The target is a family 13 glycoside hydrolase from Basidiomycota, possibly a single domain of it: MNNLETKYGWLSAPQAYVSLKHEVDKVIVFERAGVLFIFNFHPTQSFSDYRVGVEESGEYSVVLSSDEKEFGGHERVDTSITHFTTPMEWNNRKNFLQVYIPNRTCLVLAKH

The starting nanobody, numbered sequentially along the chain: QVQLVESGGGLVQPGGSLRLSCAASGFSNRILSSGWYRQAPGKQRELVARFNTGGTTNYADSVKGRFTISGDNAKNTVYLQMNSLKPEDTAVYYCNALEEDPDHPDLVRTYWGQGTQVTVSS

A model of the two together, with the target as the first chain:
């Protein structure tokens, strides 16, 4: 927790919008400059179709994942998948995606 | 369990029309969204048309004015009326639906049909 706050606090030239801090699921979601960041801090629980709010409609793909082998990950994230927005409000964003979020993983998604 | 069954695909001449149907069954919870996607050989799957709870619709730019999505709640069926068909519309068309998850509000359940082939050729 502290390292993540330091890392992202340091990187936060401001205007990050935090759409979710879920205490039970241990999931944090925020957007900065049109880029979507998803963190699953849960030690054991992965989520297969997690609803994540995004402001701009479009097609998104994972462009960075901490689930890569060099980070101790298990290579569970397929970066070739296209995620289509649904134009229904979720967590105060105009649209949502559904995303696979492995346990103990950070994902970064960007619009095509 | 949950099934999405597409029908109405086939071979049609340029300028022709087809009506696709997606019959849904086995859902126990509210359907948030349903729609049609297509995938041509060698291309990525793309959105064609989507109908959301509350009446909002979305269309791909390439089909606007030619395709119309509609629903029949009594039959749990979503339709895609395809007019003025072009060879570029040749693809497998997939029905898609998102169901609310009653046990976990932050999850949705995503379903896809098996697809129906549409071929536009002289």
């Amino acid at each position: 927790m502290n390292n993540l706050e330091t890392k992202y606090g340091w990187l936060s030239a401001p205007q990050a919008y935090v759409s979710l801090k879920h205490e039970v699921d241990k999931v944090i979601v925020f957007e900065r400059a049109g880029v979507l960041f998803i963190f699953n801090f849960h030690p054991t629980q992965s989520f297969s179709d997690y609803r994540v709010g995004v402001e701009e409609s479009g097609e998104y793909s994972v462009v960075l994942s901490s689930d890569e082998k060099e980070f101790g990950g298990h290579e569970r994230v397929d970066t070739s998948i296209t995620h289509f927005t649904t134009p229904m409000e979720w967590n105060n964003r105009k649209n949502f995606l559904q995303v696979y979020i492995p346990n103990r993983t950070c994902l970064v998604l960007a619009k095509h | 369990q949950v099934q999405l069954v597409e029908s109405g695909g086939g071979l049609v001449q340029p300028g022709g029309s087809l009506r696709l149907s997606c019959a849904a069954s086995g859902f126990s919870n509210r359907i948030l969204s349903s729609g049609w996607y297509r995938q041509a050989p060698g291309k990525q799957r793309e959105l064609v048309a989507r109908f959301n709870t509350g009446g909002t619709t979305n269309y791909a730019d390439s089909v606007k004015g030619r395709f119309t999505i509609s629903g029949d709640n009594a039959k749990n069926t979503v339709y895609l009326q395809m007019n003025s068909l072009k060879p570029e519309d040749t693809a497998v068309y997939y029905c898609n639906a998102l169901e609310e998850d009653p046990d976990h509000p932050d999850l949705v359940r995503t379903y896809w049909g098996q697809g129906t082939q549409v071929t536009v050729s002289s």

All structures and binding effects here were predicted by computation, and none was measured.

## Variant 1

R50→A/L98→M made predicted affinity much lower, with no reliable binding pose. The binder's L98, in CDR3, had rested against target F96 and Q98, while its CDR2 residue R50 only grazed target T86 and P87. Flexible methionine may have fitted less well than branched leucine, though losing the arginine could also have mattered.

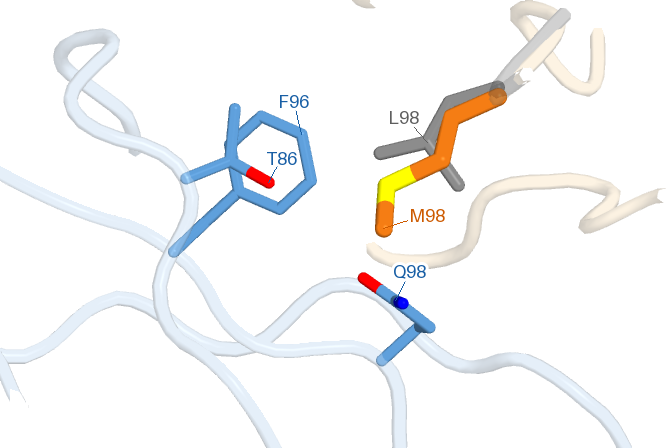
L98→M overlaid on the earlier pose near target T86, F96 and Q98, with the old side chain gray, the new one orange and target residues blue. Here and below, any dashes link polar atoms that lie close in one sampled model; the text counts only contacts that most of the models share.

## Variant 2

With L32→V/L107→Y/V108→D, predicted affinity was far lower and the pose uncertain. All three swaps altered nonpolar contacts: CDR1's L32 with target M88, CDR3's L107 with target F47 and Y50, and neighboring V108 with target R51 and Q98. Binder residue 108 also shared a backbone hydrogen bond with target D49, so aspartate there may have met charge repulsion.

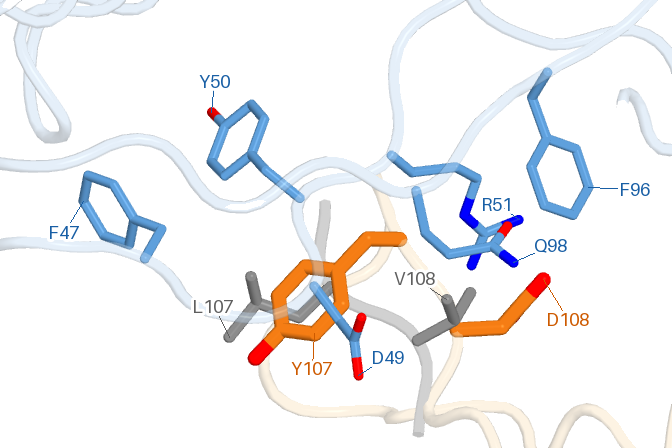
V108→D/L107→Y overlaid on the earlier pose near target F47, D49, Y50 and R51.

## Variant 3

L98→V/P105→D/D106→G/L107→Y also gave much lower predicted affinity, and the model could not place the binder confidently. Binder P105 and D106 had both hydrogen-bonded to target R51 through their backbones. Removing proline and adding glycine may have loosened that stretch, just as two leucine contacts were changed.

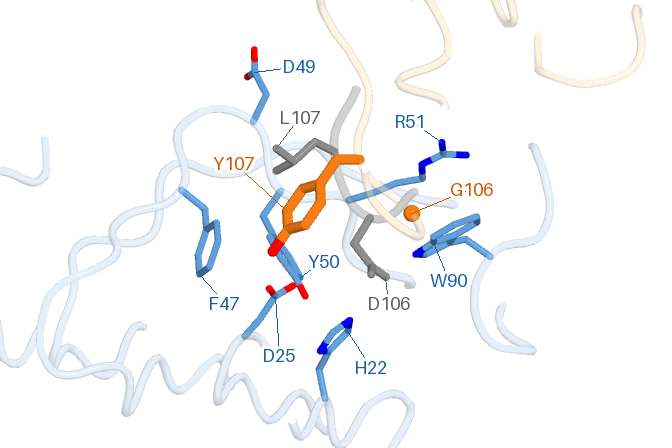
D106→G/L107→Y overlaid on the earlier pose near target H22, F47, Y50 and R51.

## Variant 4

Predicted affinity was sharply lower for L98→I/P105→I/T110→K, again without a dependable pose. The binder lost its loop proline and the threonine that had hydrogen-bonded to target D49. Isoleucine remained hydrophobic but branches closer to the backbone than leucine, which may not have suited target F96.

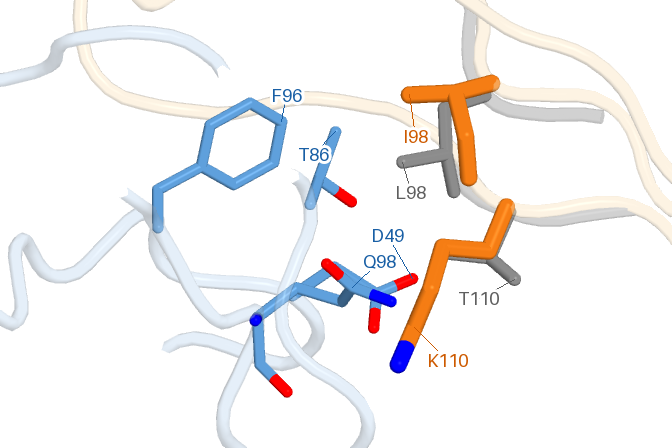
L98→I/T110→K overlaid on the earlier pose near target D49, F96 and Q98.

## Variant 5

P105→E/D106→G/L107→P left predicted affinity far lower and the binding mode unresolved. Glycine could not keep binder D106's hydrogen bond to target H22 or its side-chain packing on target Y50. Proline at 107 probably also distorted the segment running along the target's backbone.

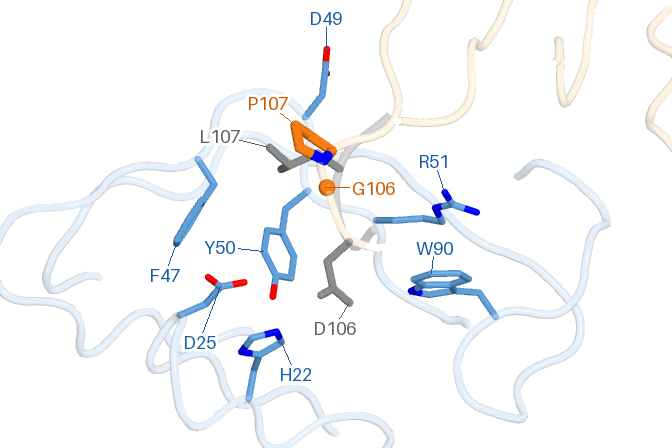
D106→G/L107→P overlaid on the earlier pose near target H22, D49, Y50 and R51.

## Variant 6

For T53→Y/L98→S, predicted affinity was much lower, and no convincing pose emerged. Binder T53, in CDR2, had only brushed target M88. The likelier cost was replacing leucine with small, polar serine against target F96, although the two swaps were not separated.

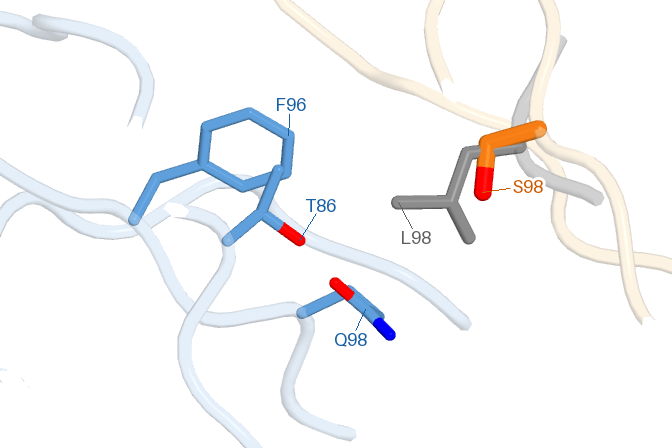
L98→S overlaid on the earlier pose near target T86, F96 and Q98.

## Variant 7

L98→G/E100→H brought a large drop in predicted affinity and no trustworthy pose. Glycine left no side chain to cover target F96 and Q98. Histidine removed a CDR3 negative charge near target R51, though that contact had been faint.

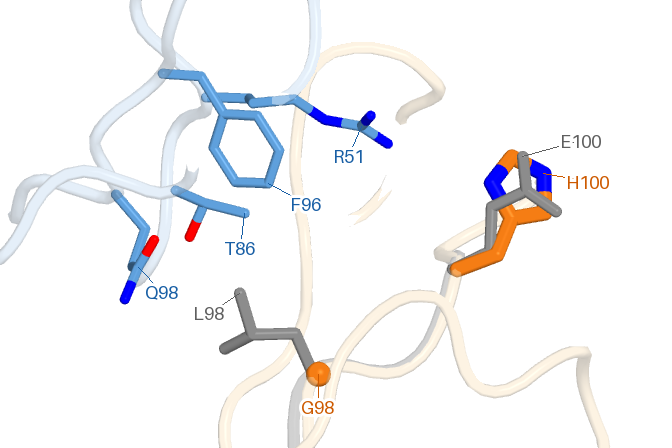
L98→G/E100→H overlaid on the earlier pose near target R51, F96 and Q98.

## Variant 8

G54→N/T110→N gave higher predicted affinity and replaced the starting design as the incumbent. Binder G54, in CDR2, had made no stable contact, whereas asparagine hydrogen-bonded to the backbone of target P87 and lay against M88. Binder N110 lost threonine's hydrogen bond to target D49, so the benefit probably came from position 54.

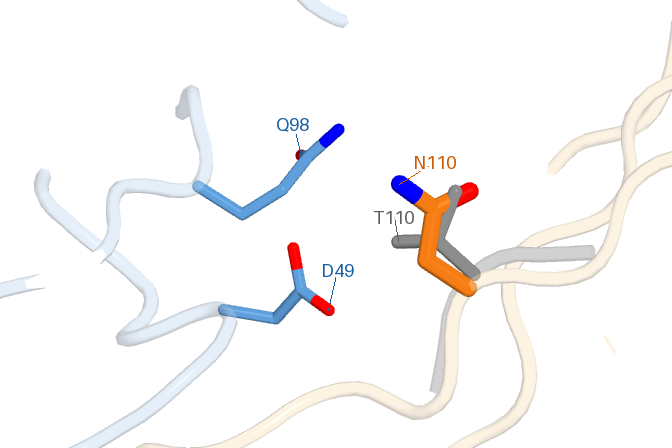
T110→N near target D49 and Q98.

## Variant 9

With L32→N/N52→W/T53→Y/L107→S, predicted affinity was far lower and the pose unreliable. Two binder leucines became polar, plausibly weakening the packing on target M88, F47 and Y50. Bulky tryptophan may also have crowded target P87 and M88, where CDR2's N52 had sat.

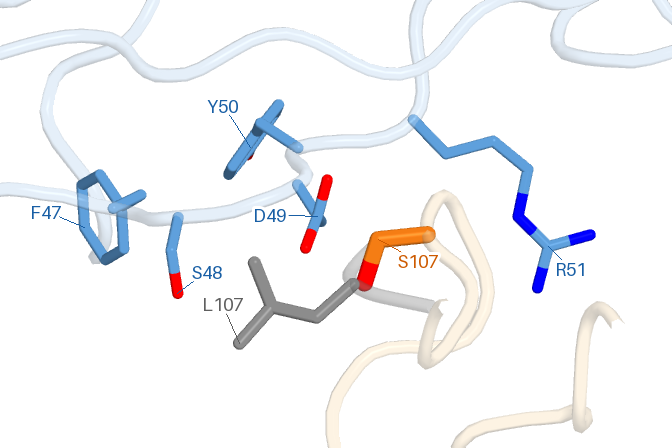
L107→S overlaid on the earlier pose near target F47 and Y50.

## Variant 10

N52→G/T53→W/H104→R left predicted affinity about the same, and the incumbent stayed. In CDR3, arginine turned histidine's hydrogen bond with target D25 into a salt bridge, and binder E100 formed another with target R51. Neither new CDR2 residue held a steady contact, so lost packing on target P87 and M88 may have offset those gains.

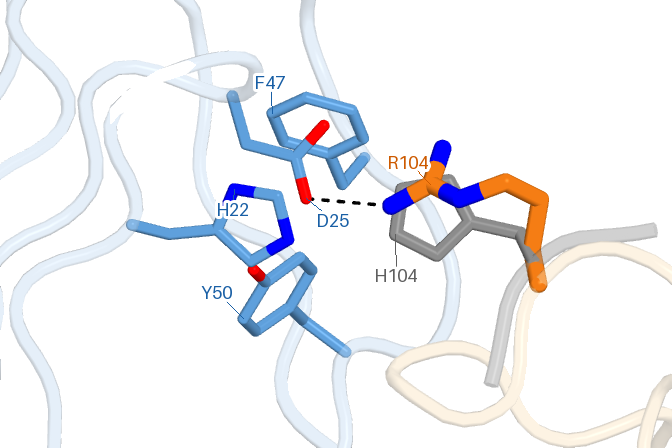
H104→R near target H22 and D25.

## Variant 11

Predicted affinity was much lower with L32→F/N52→W/D106→E/L107→I. Binder F32 added target F96 to its M88 contact, I107 kept leucine's partners, and E106 reached target W90 but remained near the like-charged D25. Binder W52, however, lay on target T86 instead of P87 and M88, and N54 lost its hydrogen bond to target P87. Disturbed CDR2 packing is a plausible explanation.

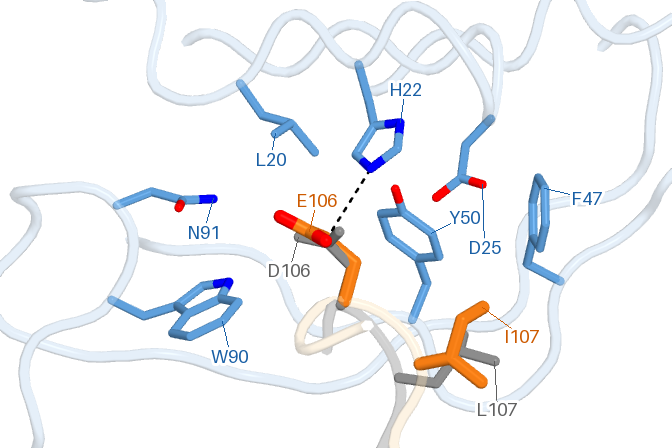
D106→E/L107→I near target H22, D25, F47, Y50 and W90.

## Variant 12

T56→I/N58→D/H104→R/D106→Y yielded higher predicted affinity and became the incumbent. Binder D106 had hydrogen-bonded to target H22 but sat near acidic D25. Tyrosine removed that charge conflict, packed among target L20, H22, Y50 and W90, hydrogen-bonded to N91 and kept the backbone bond to R51.

In CDR2, I56 settled onto target P87, which threonine had only skimmed, while D58 stayed marginal. Binder R104 had no steady partner this time, but E100 paired with target R51, and L32 and L98 extended to target F96 and T86, respectively. The tyrosine and isoleucine look the likeliest contributors, though neither was tested alone.

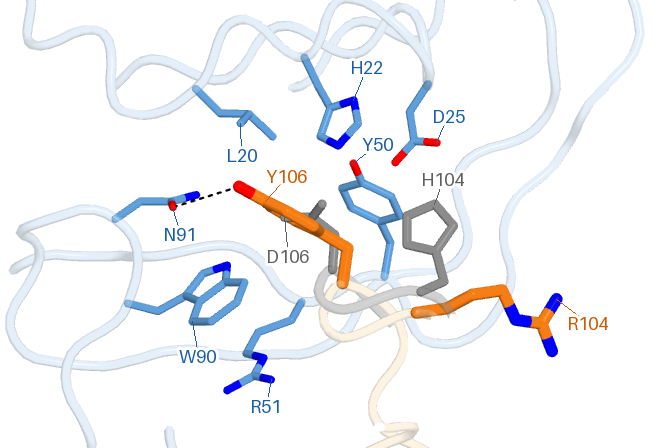
D106→Y/H104→R near target L20, H22, D25, Y50, W90 and N91.

## Variant 13

S33→V/Y106→H/N110→A made predicted affinity far lower. The smaller histidine kept target Y50 and W90 but lost L20, H22 and N91. Binder V33, in CDR1, and A110 made only glancing contacts. Elsewhere, binder N52 came away from target P87 and N54 from both P87 and M88, so the loss may have involved both loops.

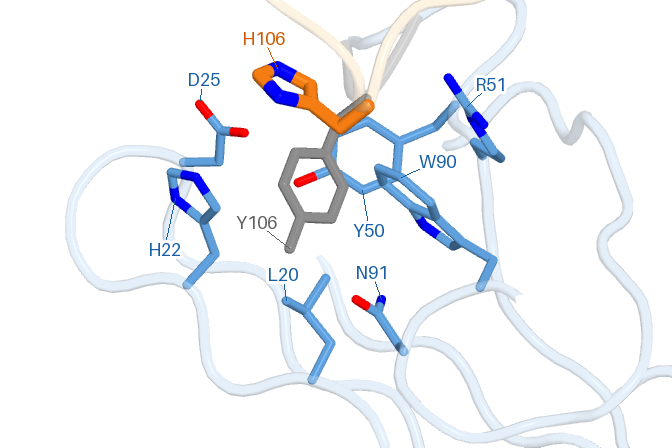
Y106→H near target L20, H22, Y50, W90 and N91.

## Variant 14

After I56→D/Y106→H/L107→I, predicted affinity was essentially unchanged, and the incumbent was kept. Binder D56 lost contact with target P87, though binder R50 now packed there, and I107 retained target Y50. This time histidine at 106 lay against target H22 and Y50 and hydrogen-bonded to D25, perhaps compensating for the missing tyrosine. Histidine alone therefore seems an insufficient explanation for the previous drop.

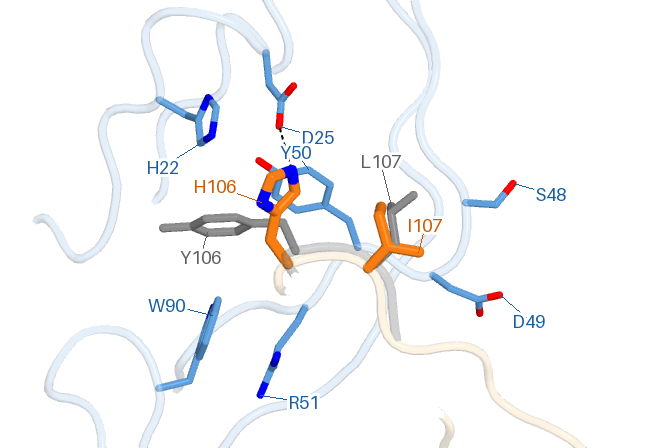
Y106→H/L107→I near target H22, D25 and Y50.

## Variant 15

Predicted affinity was higher for N52→T/R104→N/R109→H, which became the incumbent. In CDR3, H109 hydrogen-bonded to target D49, which arginine had hardly reached, while N104 only brushed target D25. Binder T52 kept asparagine's packing on target P87 and M88, and binder R50 gained contact with P87. These additions may have outweighed the loss of Y106's hydrogen bond to target N91.

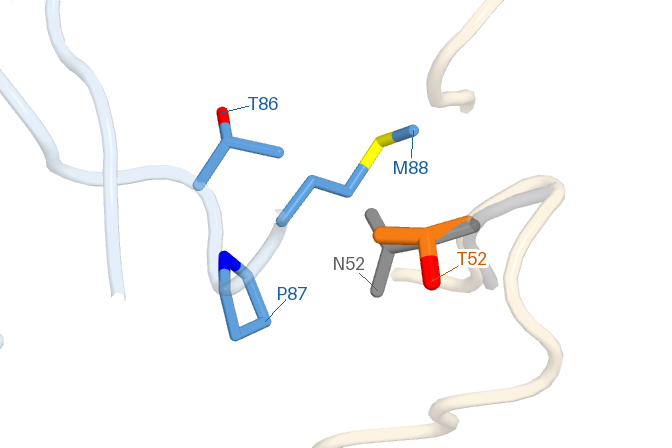
N52→T near target T86, P87 and M88.

## Variant 16

L32→Y/L98→I/L107→D gave much lower predicted affinity and no credible pose. Both binder L32 and L98 had packed on target F96, so reshaping them together may have spoiled the fit. Aspartate also put a charge where L107 had covered the rings of target F47 and Y50.

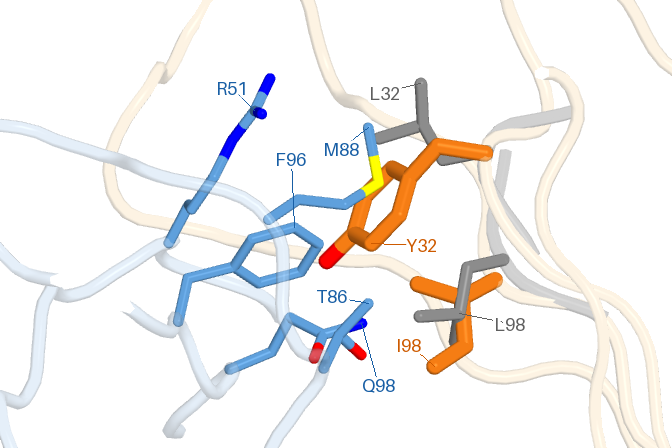
L32→Y/L98→I overlaid on the earlier pose near target T86, M88, F96 and Q98.

## The resulting design

Variant 15 was the best overall, with a confidently modelled interface and far higher predicted affinity than the start. It carried N52→T/G54→N/T56→I/N58→D/H104→N/D106→Y/R109→H/T110→N.

Its sequence: QVQLVESGGGLVQPGGSLRLSCAASGFSNRILSSGWYRQAPGKQRELVARFTTNGITDYADSVKGRFTISGDNAKNTVYLQMNSLKPEDTAVYYCNALEEDPDNPYLVHNYWGQGTQVTVSS

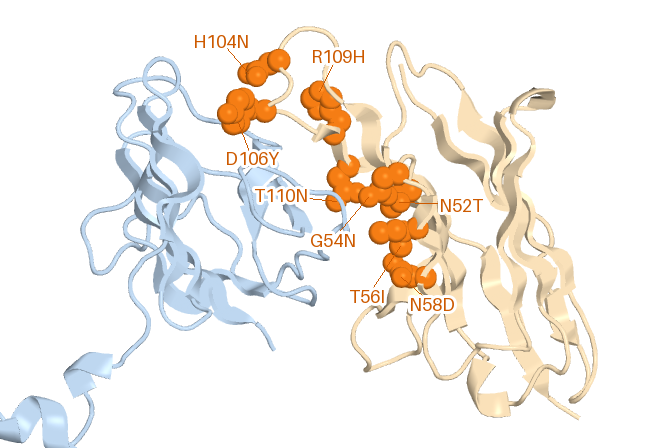
The final complex, with the target pale blue, the binder pale orange and side chains that differ from the start as orange spheres.

The predictions favored a CDR3 whose residues 105, 106 and 108 made backbone hydrogen bonds to target R51 and D49. On the binder, they favored tyrosine at 106 among target L20, H22, Y50 and W90, with histidine sometimes tolerated, and an aliphatic residue at 107 against target F47 and Y50. Binder E100 and H109 supplied polar partners for target R51 and D49.

Along target F84 to M88, the favored binder offered framework Y37 and R50 for packing, a compact residue at 52, asparagine at 54 for a hydrogen bond to the target backbone, and hydrophobic I56. Binder L32 and L98 covered target F96.

The predictions argued against replacing binder L98, P105 or V108, putting tryptophan at 52, or making 107 polar, although these changes always came with other swaps. An acid at 106, beside target D25, also looked best avoided.